Side-chain swaps in a minibinder against a VapC family toxin

The target is a type II toxin-antitoxin system VapC family toxin from the FCB group of bacteria, or possibly one domain of it: MDTGGAGEKAAVIVTPDASVILKWVLPGDDEQDTDAALSLRDEAVAGALDLVVPQLWIYEVGNTLARRFPDDAEELLASLADFGMTEARLDSNWRTRAIALSVRYGVAFYDAAYHSVALGCGGVFVTADERYVRRASSAGGISSLRLWRTP

The starting design is a 69-residue minibinder: MSRRRRIRQLRRAIRAVNKEIRKVKYEIKKAKRRGDKAERFRLYEILFYLFGVRMRLVRELRRLLRSGR

Backbone model:
Amino acid sequence: MDTGGAGEKAAVIVTPDASVILKWVLPGDDEQDTDAALSLRDEAVAGALDLVVPQLWIYEVGNTLARRFPDDAEELLASLADFGMTEARLDSNWRTRAIALSVRYGVAFYDAAYHSVALGCGGVFVTADERYVRRASSAGGISSLRLWRTP
Amino acid sequence: MSRRRRIRQLRRAIRAVNKEIRKVKYEIKKAKRRGDKAERFRLYEILFYLFGVRMRLVRELRRLLRSGR
């Protein structure tokens, strides 16, 4: 039973997706989303948030870095991995939720994988993908990056 | 400012940022050996900022080099 409430003194659990993680290390053209992503990282550094991600995060981030920033990709990915976000184990409960989200809301499995991690640990999936948020908001446990505020 | 002077300025700035990156990486290794999680996280915040600075400088340098010599 996961209460996740602020009255329990536990840090809030957040699952950022690759779009949020990448903003921590890349110069951005959209400064509003970049500022929001950096604020979320700063709250995690301060201990107000615990960052929990599916293990696949590194494949998605690594693919983007290798394609778009080949000269920096290895160094950036190594530093993000060493930063040390908690990685959720991908068990049968995660798998069942991820498939159900993808099928019910018509969202990509990669995105649902992050959302499923958040739901499984009583946290919030934070993404810059506004279309995903609109489609799957009724499932709970999700916020757009722009609207995220640490409780 | 002339194109050549700006290129020299950018190269100097990139070298300075690389030196700071090396310093921060060394401090991260020290914090890891001590088990100082809070200091390690703070140092990564600095490192990520420095990566962004360097990438902007390199982007500008590449633009100048493409526009002519």

The target's site combines hydrophobic residues (Trp24, Val25, Val45, Leu76, Leu80, Phe83), a loop containing Leu26 and Pro27, and charged or polar groups (Arg41, Asp71, Glu75, Ser79, Asp82). The binder meets it mainly through its second helix, with Lys25 and Lys32 reaching over from the first. All structures and outcomes here are computed predictions, untested by experiment. Each trial makes one swap in the binder and is compared with the baseline, the best design up to that point.

Trial 1, F48M, scores far below the starting design. Phe48, in the middle of the binder's second helix, rests against the target's Val25, Arg41, Ser79, Leu80 and Phe83. With methionine there, the complex has no reliable predicted arrangement. Methionine is also hydrophobic, but a slim, flexible chain probably cannot fill this space as a flat ring does.

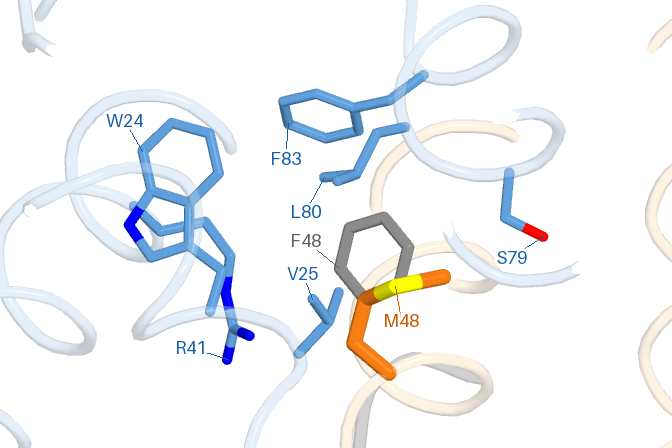
F48M laid onto the earlier design's pose near the target's Val25, Leu80 and Phe83, with the old side chain gray, the new one orange and target residues blue. The close-ups each come from a single predicted structure, whose polar contacts are dashed; only those that persist from model to model count as bonds in the text.

Trial 2, F51N, is predicted to impair binding severely. One helical turn along, the binder's Phe51 lies across the target's Glu75, Leu76 and Ser79. The asparagine variant cannot be placed on the target with confidence, plausibly because a short polar amide gives poor cover to the leucine.

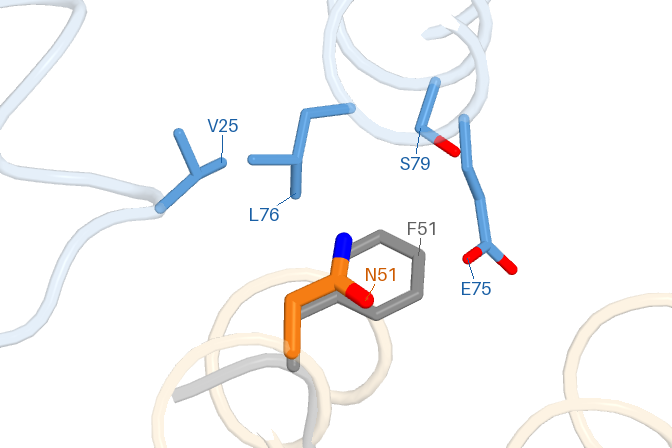
F51N laid onto the earlier design's pose, beside the target's Glu75, Leu76 and Ser79.

Trial 3, E45A, scores above the baseline. Glu45, on the binder's second helix, puts a negative charge close to the target's Asp42. Alanine removes that charge and fits against the target's Arg41. Relief of the repulsion is the likely benefit, and E45A is carried forward.

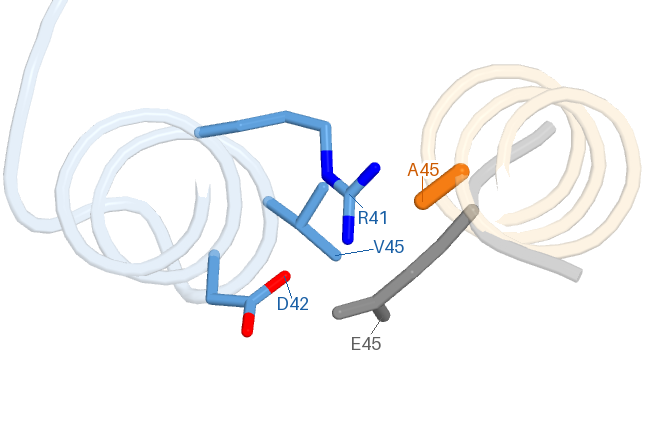
E45A with the target's Arg41, Asp42 and Val45.

Trial 4, F48Y, is expected to be a much weaker binder. In the new baseline, the binder's Phe48 touches the target's Trp24, Val25, Ser79, Leu80 and Phe83. Tyrosine keeps most of these, trades Trp24 for Arg41 and hydrogen bonds to the backbone of Ser79. Nearby, the binder's Tyr44 gains a backbone hydrogen bond to the target's Asp82 but leaves Ser79, and Ala45 leaves the target's Arg41. Making room for the hydroxyl may cost more than the new bonds repay.

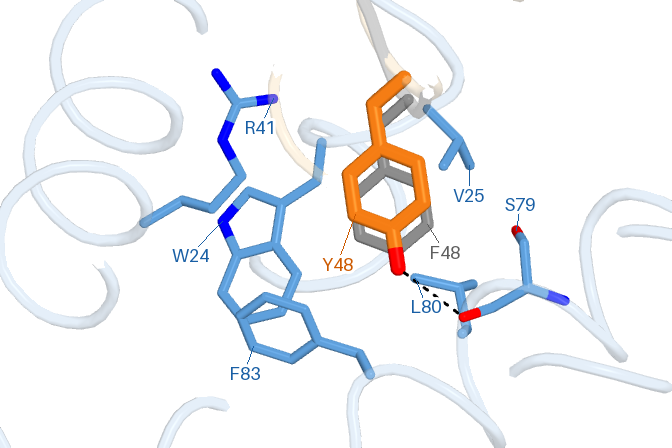
F48Y among the target's Trp24, Val25, Arg41, Ser79, Leu80 and Phe83.

Trial 5, R54V, scores far below the baseline. Arg54, further along the binder's second helix, forms a salt bridge with the target's Glu75. Valine has neither the charge nor the reach to do so, and the variant finds no dependable position on the target.

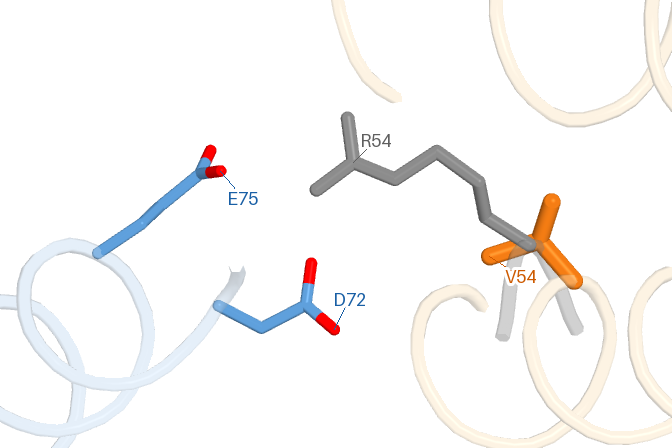
R54V near the target's Asp72 and Glu75.

Trial 6, R56I, leaves predicted binding about the same. In this baseline, Arg56 on the binder's second helix pairs with the target's Asp29. Isoleucine leans on the target's Pro27 instead, and the bridge from the binder's Arg59 to Asp29 also disappears. Either the nonpolar contact compensates or those bridges are worth little. The baseline keeps its arginine.

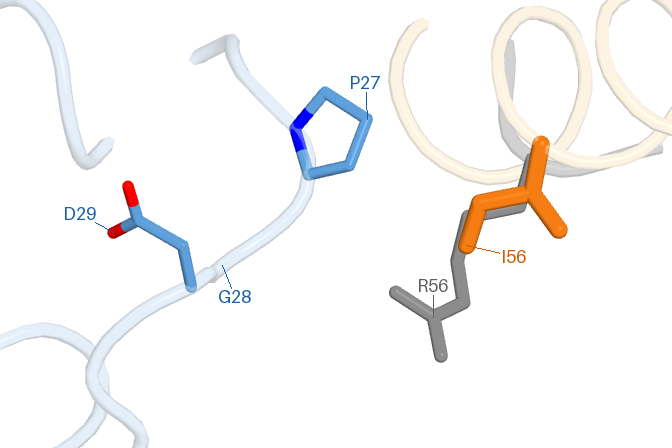
R56I beside the target's Pro27, Gly28 and Asp29.

Trial 7, Y44F, scores level with the baseline. The binder's Tyr44, a turn before Phe48, lies against the target's Ser79, Asp82 and Phe83 and hydrogen bonds to Asp82. Phenylalanine keeps the packing without that bond, which suggests the hydroxyl is dispensable. The binder's Ala45 and Arg59 also lose their contacts, at no evident net cost. Tyrosine stays.

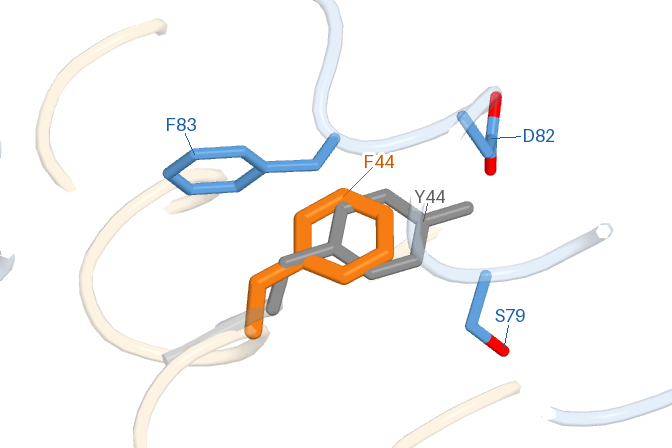
Y44F with the target's Ser79, Asp82 and Phe83.

Trial 8, G52S, is predicted to improve binding. Gly52, in the binder's second helix, only grazes the target's Val25 and Pro27. Serine brushes Leu26 as well, while the binder's Arg59 loses its bridge to the target's Asp29. These faint contacts do not clearly explain the gain; serine may fill a small gap or steady the helix better than glycine. G52S joins E45A in the baseline.

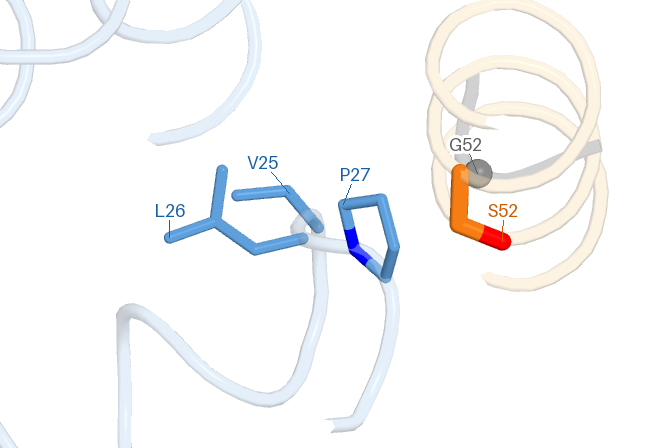
G52S next to the target's Val25, Leu26 and Pro27.

Trial 9, L47F, is expected to be a far weaker binder. Leu47, on the binder's second helix, makes only glancing contact with the target's Ser79, whereas phenylalanine presses against both Ser79 and Glu75. Its neighbours pay for this: the binder's Phe48 loses the target's Trp24, Ala45 loses the target's Arg41, and Phe51 exchanges the target's Ser79 for Asp72. The added bulk seems to disturb the fit around it.

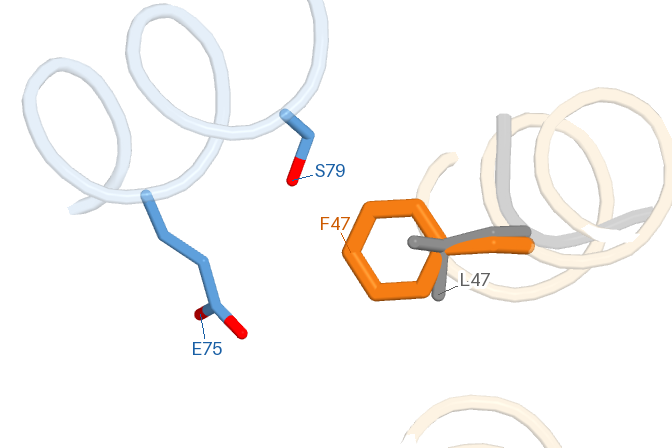
L47F beside the target's Glu75 and Ser79.

Trial 10, F48K, scores far below the baseline. Lysine replaces the binder's ring with a flexible, positively charged chain, and no trustworthy complex emerges. A charge is probably costly to bury among the target's Trp24, Val25, Leu80 and Phe83, especially with its Arg41 nearby.

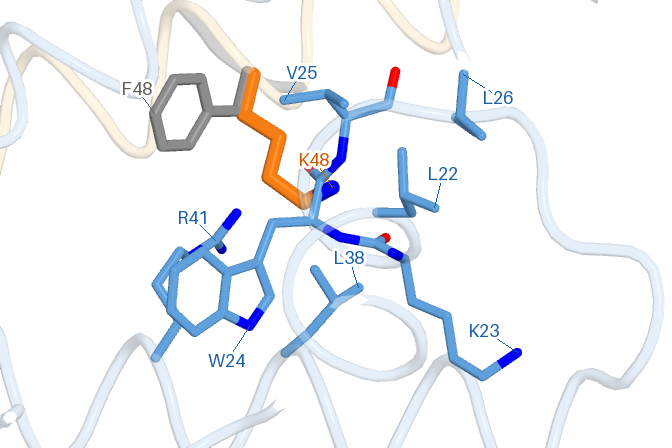
F48K laid onto the earlier design's pose, with target residues including Trp24, Val25 and Arg41.

Trial 11, R40Y, makes no appreciable difference to predicted binding. In this baseline, Arg40 near the start of the binder's second helix skims the target's Asp82, Phe83 and Gly84. Tyrosine makes a hydrogen bond to the backbone of Asp82, but the binder's Lys32 loses its salt bridge to that residue. The two changes may cancel, and the swap is not kept.

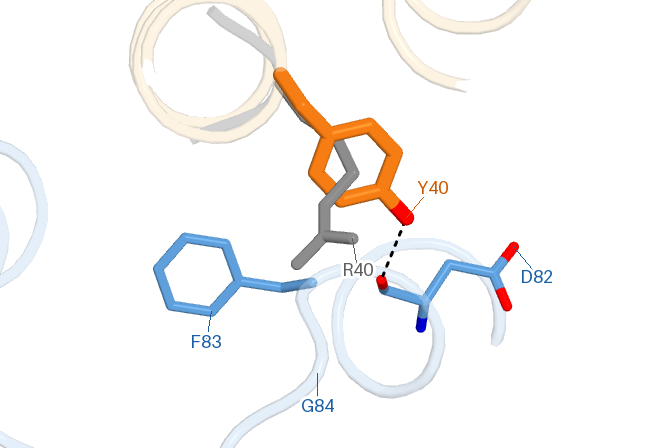
R40Y near the target's Asp82, Phe83 and Gly84.

Trial 12, R54H, scores below the baseline. Where the binder's arginine pairs with the target's Glu75, histidine makes no lasting contact. It is shorter and mostly uncharged at neutral pH, so it is an unlikely partner for that carboxylate.

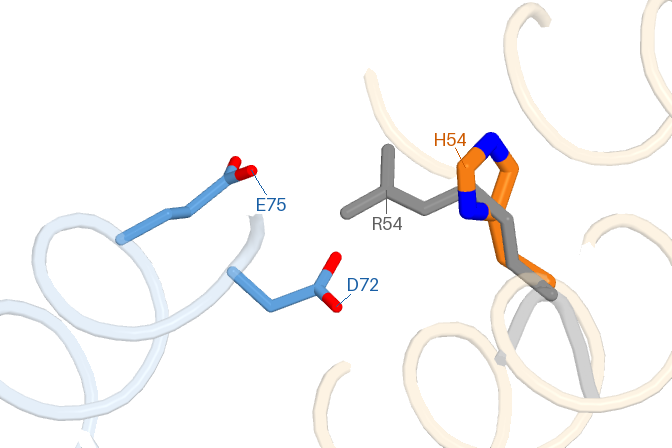
R54H with the target's Asp72 and Glu75.

Trial 13, L47R, is predicted to impair binding greatly. The binder's leucine hardly meets the target's Ser79, yet with arginine the binder's placement becomes uncertain. The contacts do not explain this. Since phenylalanine also fares badly here, the position may have little room for anything larger, or leucine may support the binder's own structure.

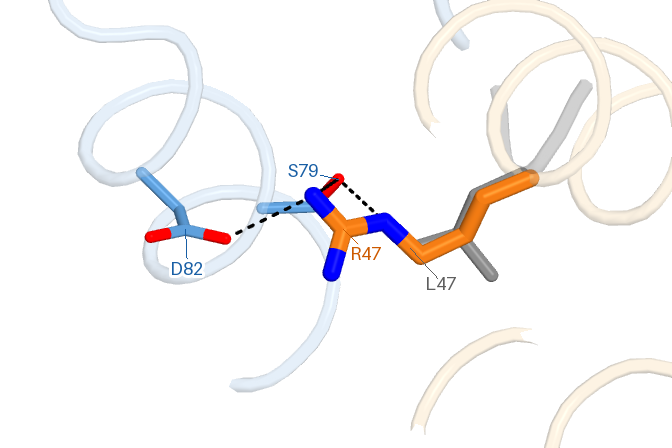
L47R near the target's Ser79 and Asp82.

Trial 14, F51Q, is expected to be a weaker binder. Glutamine retains the contact that the binder's Phe51 makes with the target's Leu76 and hydrogen bonds to Ser79, but no longer lies against Glu75. Its extra length may be why it costs less than asparagine did against the starting design. Even so, neither amide appears able to replace the ring's broad nonpolar face.

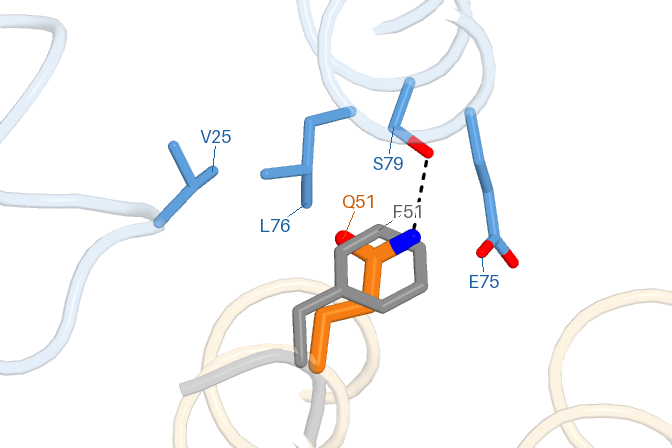
F51Q with the target's Val25, Glu75, Leu76 and Ser79.

Trial 15, F48S, scores far below the baseline. Serine is much too small to span the target's Trp24, Val25, Ser79, Leu80 and Phe83 as the binder's phenylalanine does. It presumably leaves a cavity, and the prediction settles on no convincing complex.

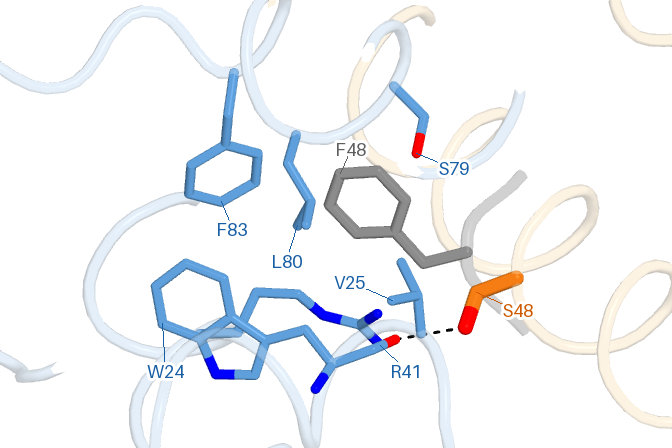
F48S with the target's Trp24, Val25, Ser79, Leu80 and Phe83.

Trial 16, R54T, is predicted to impair binding sharply. Threonine gives up the salt bridge to the target's Glu75 and holds no steady contact of its own. The binder's Arg59 comes to rest on the target's Pro27, evidently without making up the loss. Valine, histidine and threonine all lack arginine's long reach and firm positive charge, which points to the bridge as what matters.

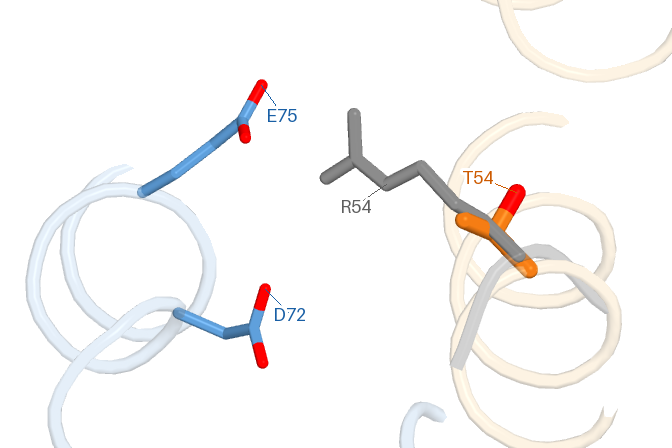
R54T beside the target's Asp72 and Glu75.

Trial 17, F48I, is expected to be a much weaker binder. Isoleucine still meets the target's Trp24, Val25, Ser79 and Phe83, but it misses Leu80. The binder's Lys32 also loses its bridge to the target's Asp82, and Ala45 parts from the target's Arg41. As with methionine, being hydrophobic seems insufficient without the size and shape of the ring.

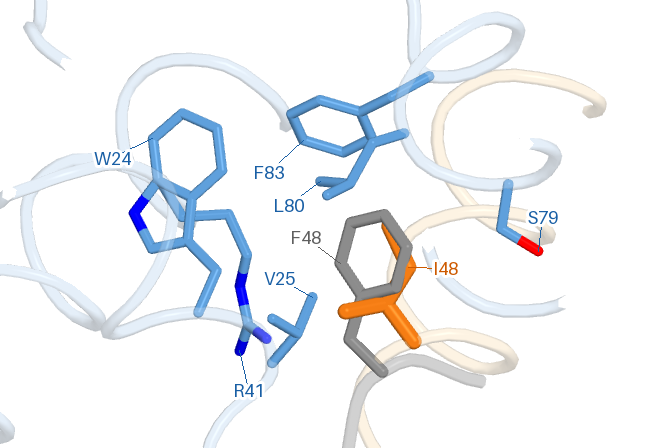
F48I among the target's Trp24, Val25, Ser79, Leu80 and Phe83.

Trial 18, S52H, scores far below the baseline. The binder's Ser52 sits lightly against the target's Val25, Leu26 and Pro27. Histidine makes firmer contact with Leu26, hydrogen bonds to its backbone and reaches the target's Thr34. However, the binder's Met55, a turn away, loses the target's Leu26, Asp72 and Leu76. The larger side chain probably props the helix away from that surface.

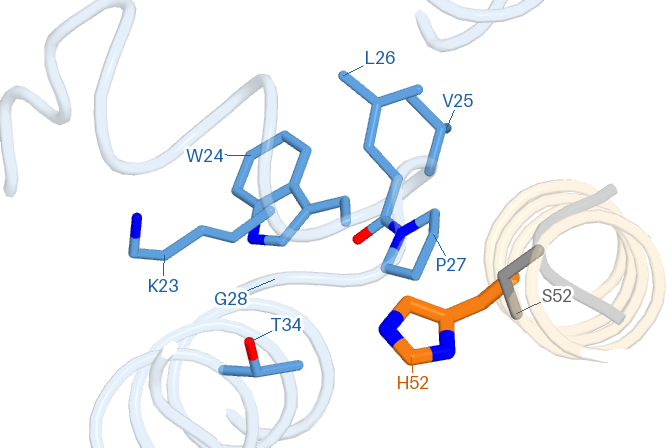
S52H with target residues including Leu26, Pro27 and Thr34.

Trial 19, F41M, is predicted to improve binding greatly. Phe41, early in the binder's second helix, touches the target's Val45 and Phe83. Methionine keeps both and adds the target's Ala44. The binder's Lys32, Lys37 and Arg56 also gain packing against the target's Asp82, Gly84 and Pro27 respectively, although Phe51 loses the target's Ser79. A flexible chain may follow this surface better than a rigid ring, letting the binder settle more closely. F41M is kept.

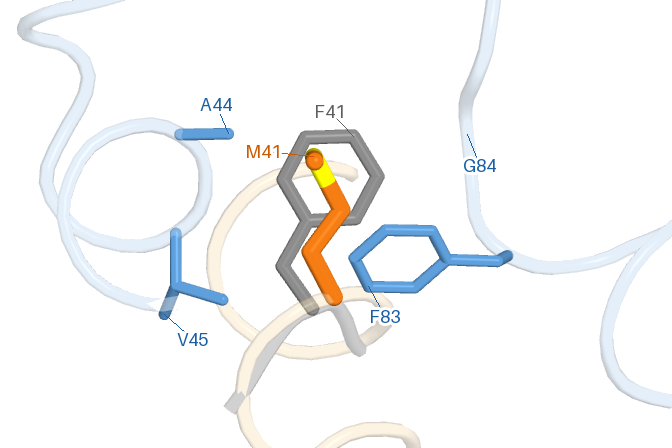
F41M with the target's Ala44, Val45, Phe83 and Gly84.

The best design overall is F41M+E45A+G52S. It scores far above the starting design, and its interface is predicted with confidence.

Its sequence is: MSRRRRIRQLRRAIRAVNKEIRKVKYEIKKAKRRGDKAERMRLYAILFYLFSVRMRLVRELRRLLRSGR

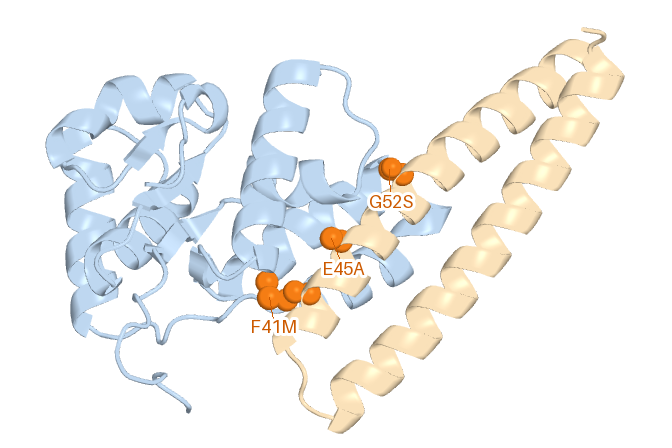
The whole final complex, with the target pale blue, the binder pale orange and the side chains that differ from the start as orange spheres.

Against this target, the predictions favor a hydrophobic centre supported by well-placed positive charge. Binder position 48 needs phenylalanine against the target's Trp24, Val25, Leu80 and Phe83; every replacement tried, even tyrosine, scores far lower. Position 51 prefers phenylalanine to a polar amide over the target's Leu76, and position 54 needs arginine's reach to the target's Glu75. The binder's Met55 and the salt bridges from its Lys25, Lys32 and Arg62 also belong to the modelled interface, but no swap tests them directly.

Around that centre, the predictions favor methionine at binder position 41, a small neutral residue such as alanine at 45, leucine at 47 and serine at 52. Positions 40 and 56 each tolerate the swap tried, and 44 accepts its ring with or without the hydroxyl. The things to avoid are negative charge near the target's Asp42, larger side chains at binder positions 47 and 52, and swaps that gain a hydrogen bond at the expense of the central packing.